The starting design was a 118-residue nanobody directed at a zinc-dependent peptidase from Fulvivirga, possibly a single domain of that enzyme.

Target sequence: MKRYQPLSADHQNILRKYCAYYNLLSYEDKQRFQKRVQRFMYSKQFIPRVYKEVTDEMRVLISATAIQLTFGLPQIYLTHFDKILIYPDSYYSRITWKYHVGEVNPRMGMIILSWKSFVDGYADLTDSLNVGIHEMAHAIHFENRIRNEEFDFLDRRSLSELEQITARELPKIRNEEVHFFRSYAGTNEHEFFAVALEYFFEKPVEFKKSIPDLYGTLSRLLNQDPVELYRLV

Starting nanobody: QVQLVESGGGLVQPGGSLRLSCVDSRSFVSSSTANWYRQAPGKERELVAALNPFGSTKYADSVKGRFTISRDNAKNTVYLQMRDLKPEDTAVYYCNLKLAGTGPLLPWGQGTQVTVSS

Residues are numbered sequentially along each chain, not by an antibody scheme. All structures and binding outcomes here are predictions, with no experimental measurements behind them.

All three binding loops met the target. In CDR1, Arg26 and Phe28 lay against the target's Val233. In CDR2, Phe54 nestled among the target's Tyr18, Leu61, Val119 and Tyr122. CDR3 reached the target's Ala20, Tyr122 and Tyr230, and its Lys98 formed a salt bridge with Glu202.

## Mutant 1: position 101

The first substitution changed CDR3 glycine 101, which grazed the target's Tyr122, Asn130, Ile133 and Glu202, to aspartate. Predicted binding was much weaker, and no reliable pose emerged. The site may lack room for a side chain, especially an acidic one near Glu202.

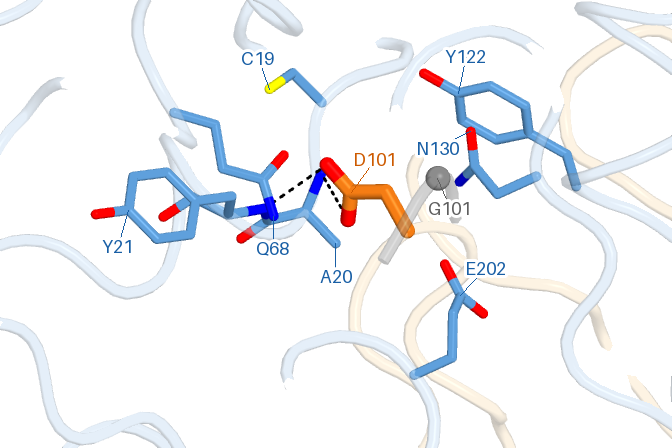
Glycine 101 to aspartate near Tyr122, Asn130 and Glu202, with the old side chain gray, the new one orange and target residues blue. Each close-up shows one of several predicted models, with close polar atoms joined by dashes; the description keeps to bonds found in a majority of the models.

## Mutant 2: positions 28 and 103

Phenylalanine 28, resting on the target's Leu24 and Val233, became tryptophan, while glycine 103, brushing Phe201, Glu202 and Tyr230, became phenylalanine. The pair was predicted to be very damaging. The complex could not be modelled confidently, and either added bulk could have been responsible.

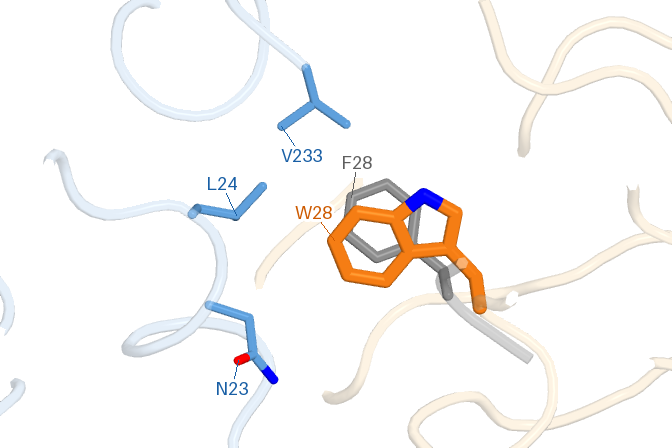
Phenylalanine 28 to tryptophan, with the target's Asn23, Leu24 and Val233.

## Mutant 3: position 104

Proline 104 in CDR3, which lay against the target's Tyr230, was changed to valine. Predicted affinity increased, and this became the working design. Valine kept the Tyr230 contact. The binder's Gly101 gained a backbone hydrogen bond with Tyr122 and its Ser30 one to the backbone of Lys17, although Thr102 lost its backbone bond to Tyr230. Removing proline's constraint may have let the loop settle better.

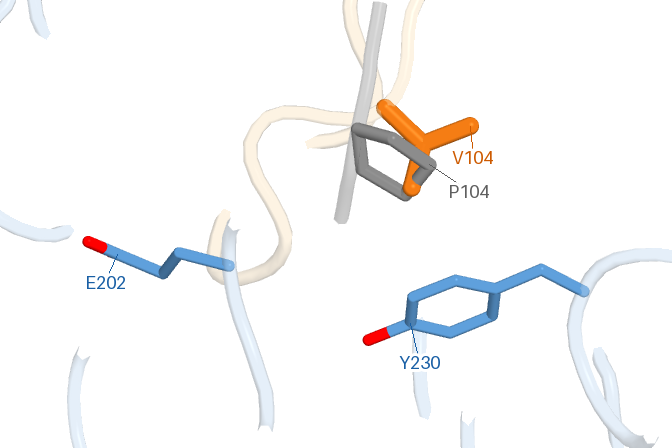
Proline 104 to valine, with the target's Glu202 and Tyr230.

## Mutant 4: positions 51 and 101

Leucine 51 to serine in CDR2 was combined with glycine 101 to leucine. Leu51 had only skimmed the target's Leu125, whereas Gly101 bonded to the Tyr122 backbone. Predicted affinity decreased sharply, leaving no trustworthy pose. Crowding at 101 would fit the aspartate result, but the serine may also have contributed.

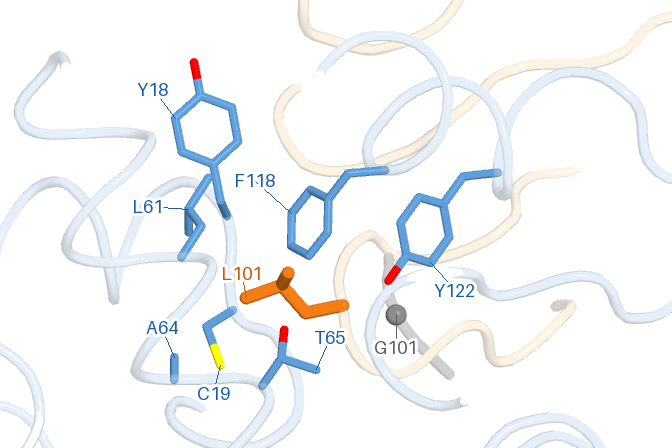
Glycine 101 to leucine, with the target's Tyr18, Leu61, Phe118 and Tyr122.

## Mutant 5: position 31

Serine 31 in CDR1 was changed to glycine. It had touched the target's Tyr18 and Ala20 and hydrogen-bonded to Asn23 and the Lys17 backbone. The substitution was predicted to diminish binding. Glycine made only glancing contacts, and neighboring Ser30 lost its packing against Lys17, suggesting that the missing side chain and added flexibility loosened the loop.

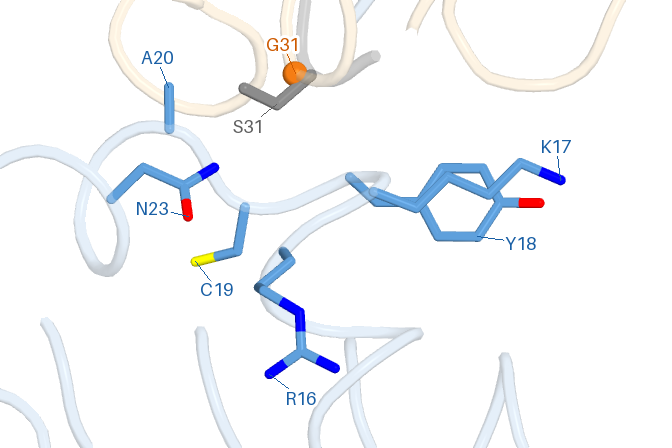
Serine 31 to glycine, beside the target's Lys17, Tyr18, Ala20 and Asn23.

## Mutant 6: position 31 again

The same serine, seated against the target's Lys17, Tyr18, Ala20 and Asn23, next became threonine. This was predicted to impair binding severely, and no dependable pose was found. Threonine retains the hydroxyl, so its branching methyl group probably fitted poorly.

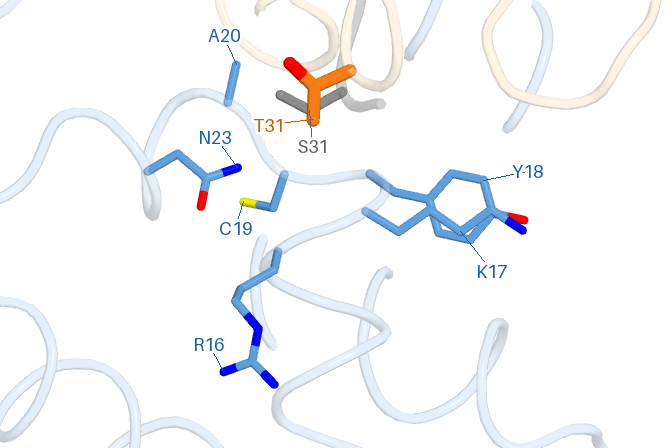
Serine 31 to threonine, beside the target's Lys17, Tyr18, Ala20 and Asn23.

## Mutant 7: positions 28 and 102

Phenylalanine 28, then touching the target's Asn23, Leu24 and Val233, became leucine, and threonine 102, touching Ala20 and Tyr230, became isoleucine. Predicted binding was stronger, and both entered the working design. Leu28 kept only Leu24, while Ile102 added Tyr21. New hydrogen bonds joined the binder's Ala100 and Arg26 to the backbones of Ala20 and Tyr230, respectively. Isoleucine plausibly suited its aromatic neighbors, though neither substitution was tested alone.

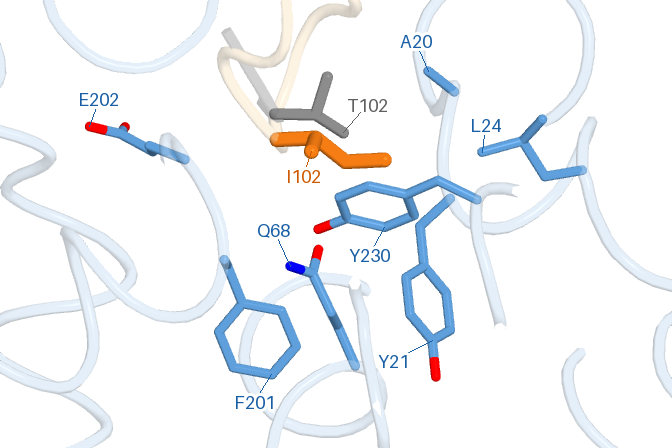
Threonine 102 to isoleucine, among the target's Ala20, Tyr21 and Tyr230.

## Mutant 8: positions 28 and 54

Leucine 28, on the target's Leu24, was changed to lysine, and phenylalanine 54, among Tyr18, Leu61, Val119 and Ala123, to tyrosine. Together they were predicted to diminish binding greatly. No convincing pose remained. Each brought a polar group to a largely nonpolar contact, so either may have been costly.

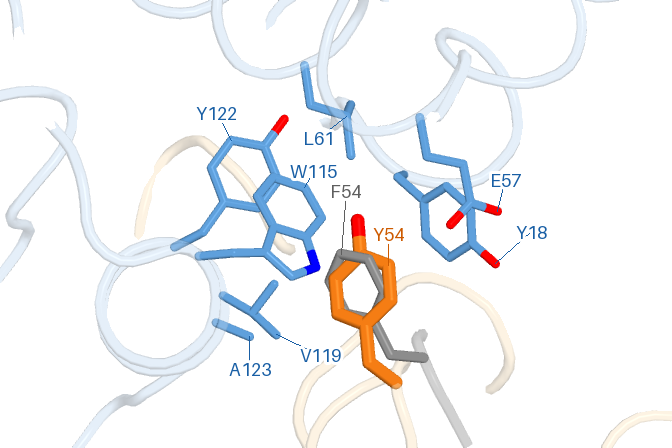
Phenylalanine 54 to tyrosine, among the target's Tyr18, Leu61, Val119 and Tyr122.

## Mutant 9: positions 100 and 101

Alanine 100 became leucine and glycine 101 became proline. Their backbones had bonded to the target's Ala20 and Tyr122, respectively, and Ala100 also touched Tyr122 and Ala123. Predicted affinity decreased steeply. The binder shifted, bringing Leu100 against Tyr18 and Val119 and Pro101 against Cys19 and Ala64. The Tyr122 bond vanished, consistent with proline's lack of an amide hydrogen, and several CDR1 hydrogen bonds went too. The enlarged loop probably no longer fitted its original seat.

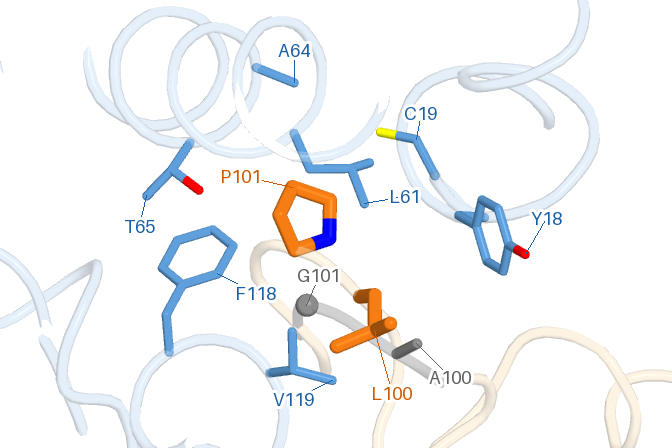
Alanine 100 to leucine and glycine 101 to proline, with the target's Tyr18, Cys19, Ala64 and Val119.

## Mutant 10: position 101 alone

Glycine 101, bonded to the target's Tyr122 backbone, was changed to alanine. Predicted binding was far weaker. Alanine kept that bond and packed against Tyr122, but the bonds from the binder's Ala100 to Ala20 and Arg26 to Tyr230 disappeared. Even a methyl group seemed to disturb the loop, suggesting a need for glycine's small size or backbone freedom.

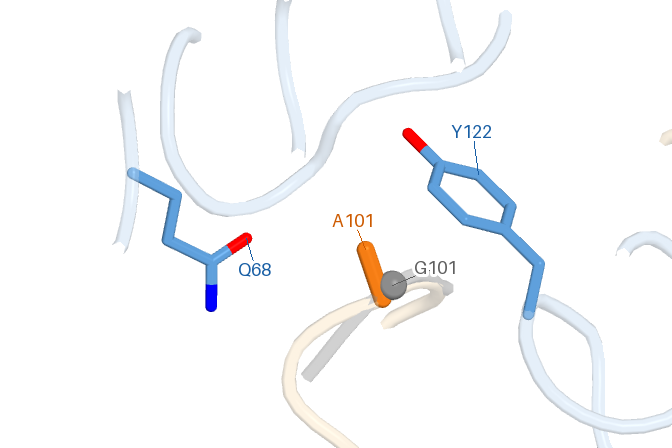
Glycine 101 to alanine, with the target's Gln68 and Tyr122.

## Mutant 11: positions 53 and 104

Proline 53, against the target's Tyr18 and Ala123, became valine, while valine 104, against Glu202, Tyr230 and Leu232, reverted to proline. The combination was predicted to be highly damaging. Val53 retained only Tyr18, Pro104 traded Glu202 for Pro204, and several CDR1 contacts were lost. The reversal may have undone the earlier gain, but its share cannot be separated from that of Val53.

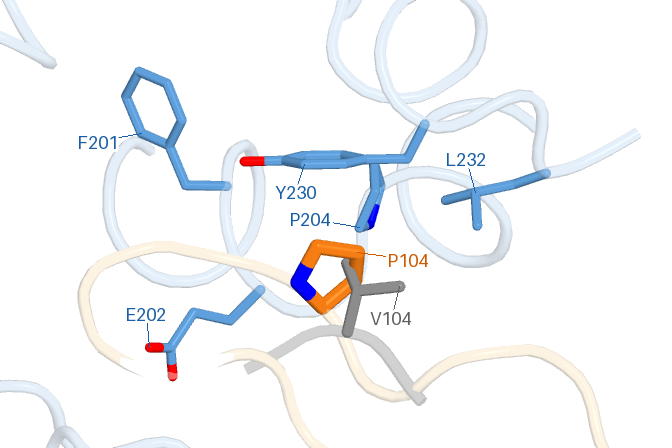
Valine 104 to proline, with the target's Pro204, Tyr230 and Leu232.

## Mutant 12: positions 26 and 31

Arginine 26, bonded to the target's Tyr230 backbone, became glycine. Serine 31, touching Tyr18, Cys19 and Ala20 and bonded to Asn23, became proline. The pair was predicted to improve binding and was carried into the working design. Gly26 made no lasting contact, while Pro31 packed against all four of serine's partners. Its compact ring may have filled the site and steadied the loop in a way glycine and threonine could not, although Gly26 may share the credit.

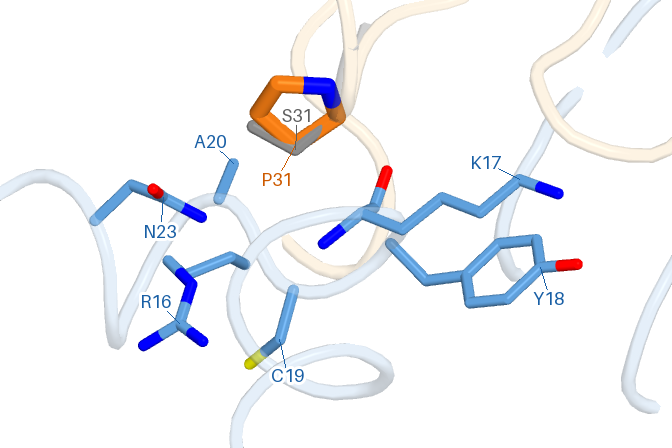
Serine 31 to proline, with the target's Tyr18, Cys19, Ala20 and Asn23.

## Mutant 13: positions 50 and 102

Alanine 50, on the target's Leu125, was changed to methionine, and isoleucine 102, among Ala20, Tyr21 and Tyr230, to arginine. Predicted binding was much weaker, with no credible pose. Arginine may have placed a charge on a hydrophobic patch, or methionine may have crowded Leu125.

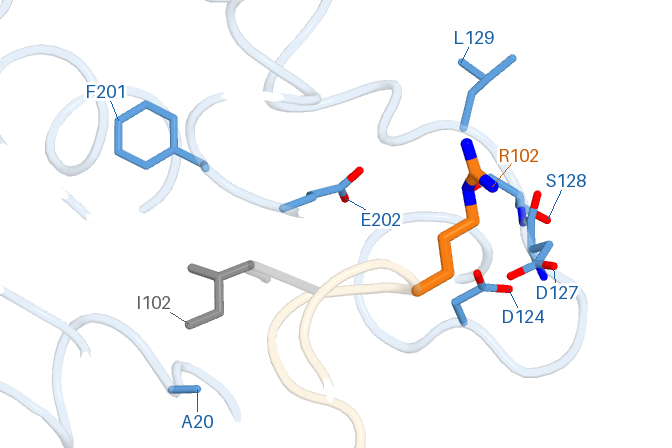
Isoleucine 102 to arginine, laid onto the earlier design's pose near the target's Ala20, Asp127 and Glu202.

## Mutant 14: position 99

Leucine 99 in CDR3, resting on the target's Ala20, became glutamate. Predicted affinity decreased markedly. Glutamate still reached Ala20, but the binder moved and CDR1 lost contacts with Lys17, Tyr18 and Leu24. A charge was probably ill suited to this nonpolar spot.

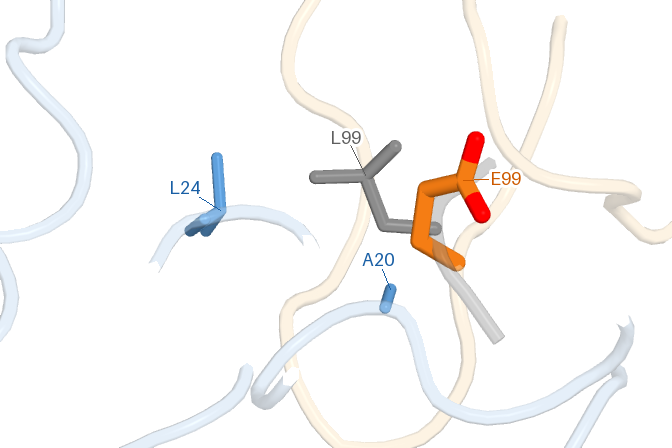
Leucine 99 to glutamate, with the target's Ala20 and Leu24.

## Mutant 15: position 99 again

Leucine 99, still on the target's Ala20, was next changed to phenylalanine. This was predicted to impair binding, though less than glutamate had. The ring kept Ala20, but the binder's Leu28 left Leu24 and Pro31 left Asn23, despite new contacts elsewhere with Tyr122 and Gln68. Extra bulk may have nudged CDR1 aside.

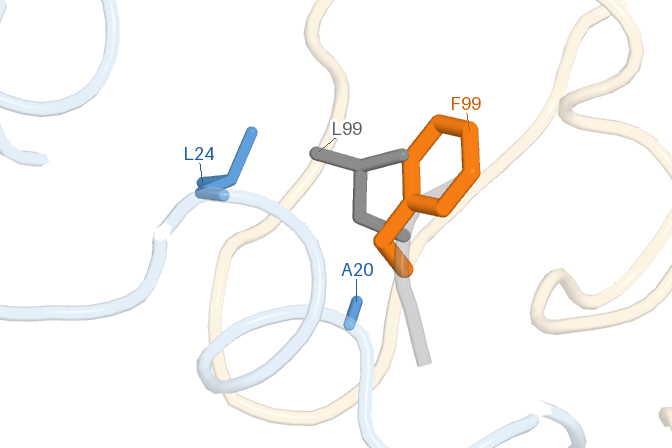
Leucine 99 to phenylalanine, with the target's Ala20 and Leu24.

## The resulting design

Mutant 12 was the best overall, carrying Gly26, Leu28, Pro31, Ile102 and Val104. Its predicted binding was far stronger than that of the starting design, and its interface was modelled with confidence.

Final nanobody: QVQLVESGGGLVQPGGSLRLSCVDSGSLVSPSTANWYRQAPGKERELVAALNPFGSTKYADSVKGRFTISRDNAKNTVYLQMRDLKPEDTAVYYCNLKLAGIGVLLPWGQGTQVTVSS

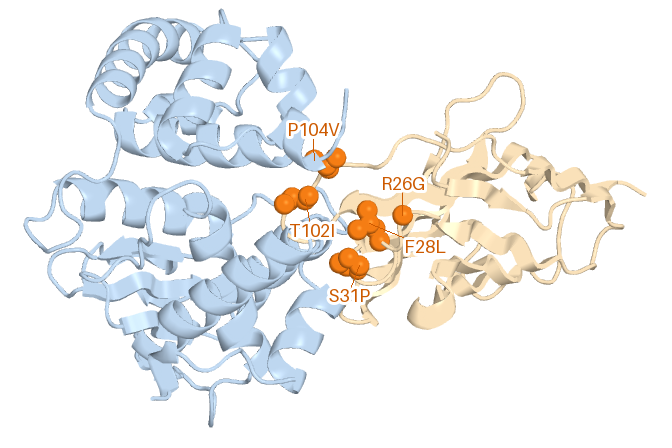
The final complex, with the target pale blue, the binder pale orange and side chains that differ from the start as orange spheres.

The predictions favored a close, largely nonpolar fit secured by backbone hydrogen bonds. In CDR3, this meant Leu99 on the target's Ala20, Ala100 and Gly101 bonded to Ala20 and Tyr122, and aliphatic Ile102 and Val104 against Tyr230. In CDR1, it meant leucine at 28 against Leu24 and compact proline at 31 along Tyr18 to Asn23. CDR2 supplied small Ala50 against Leu125, and Pro53 and aromatic Phe54 against Tyr18. Polar contacts ran from the binder's Ser30 to Lys17, Thr33 and Asn52 to Ala123, and Lys98 to Asp127.

The clearest things to avoid were a side chain at 101, glycine or threonine at 31, and an acidic or aromatic residue at 99. Added bulk or polarity at 28, 50, 54, 100, 102 and 103 was also disfavored, but only in paired substitutions, so those warnings are less certain.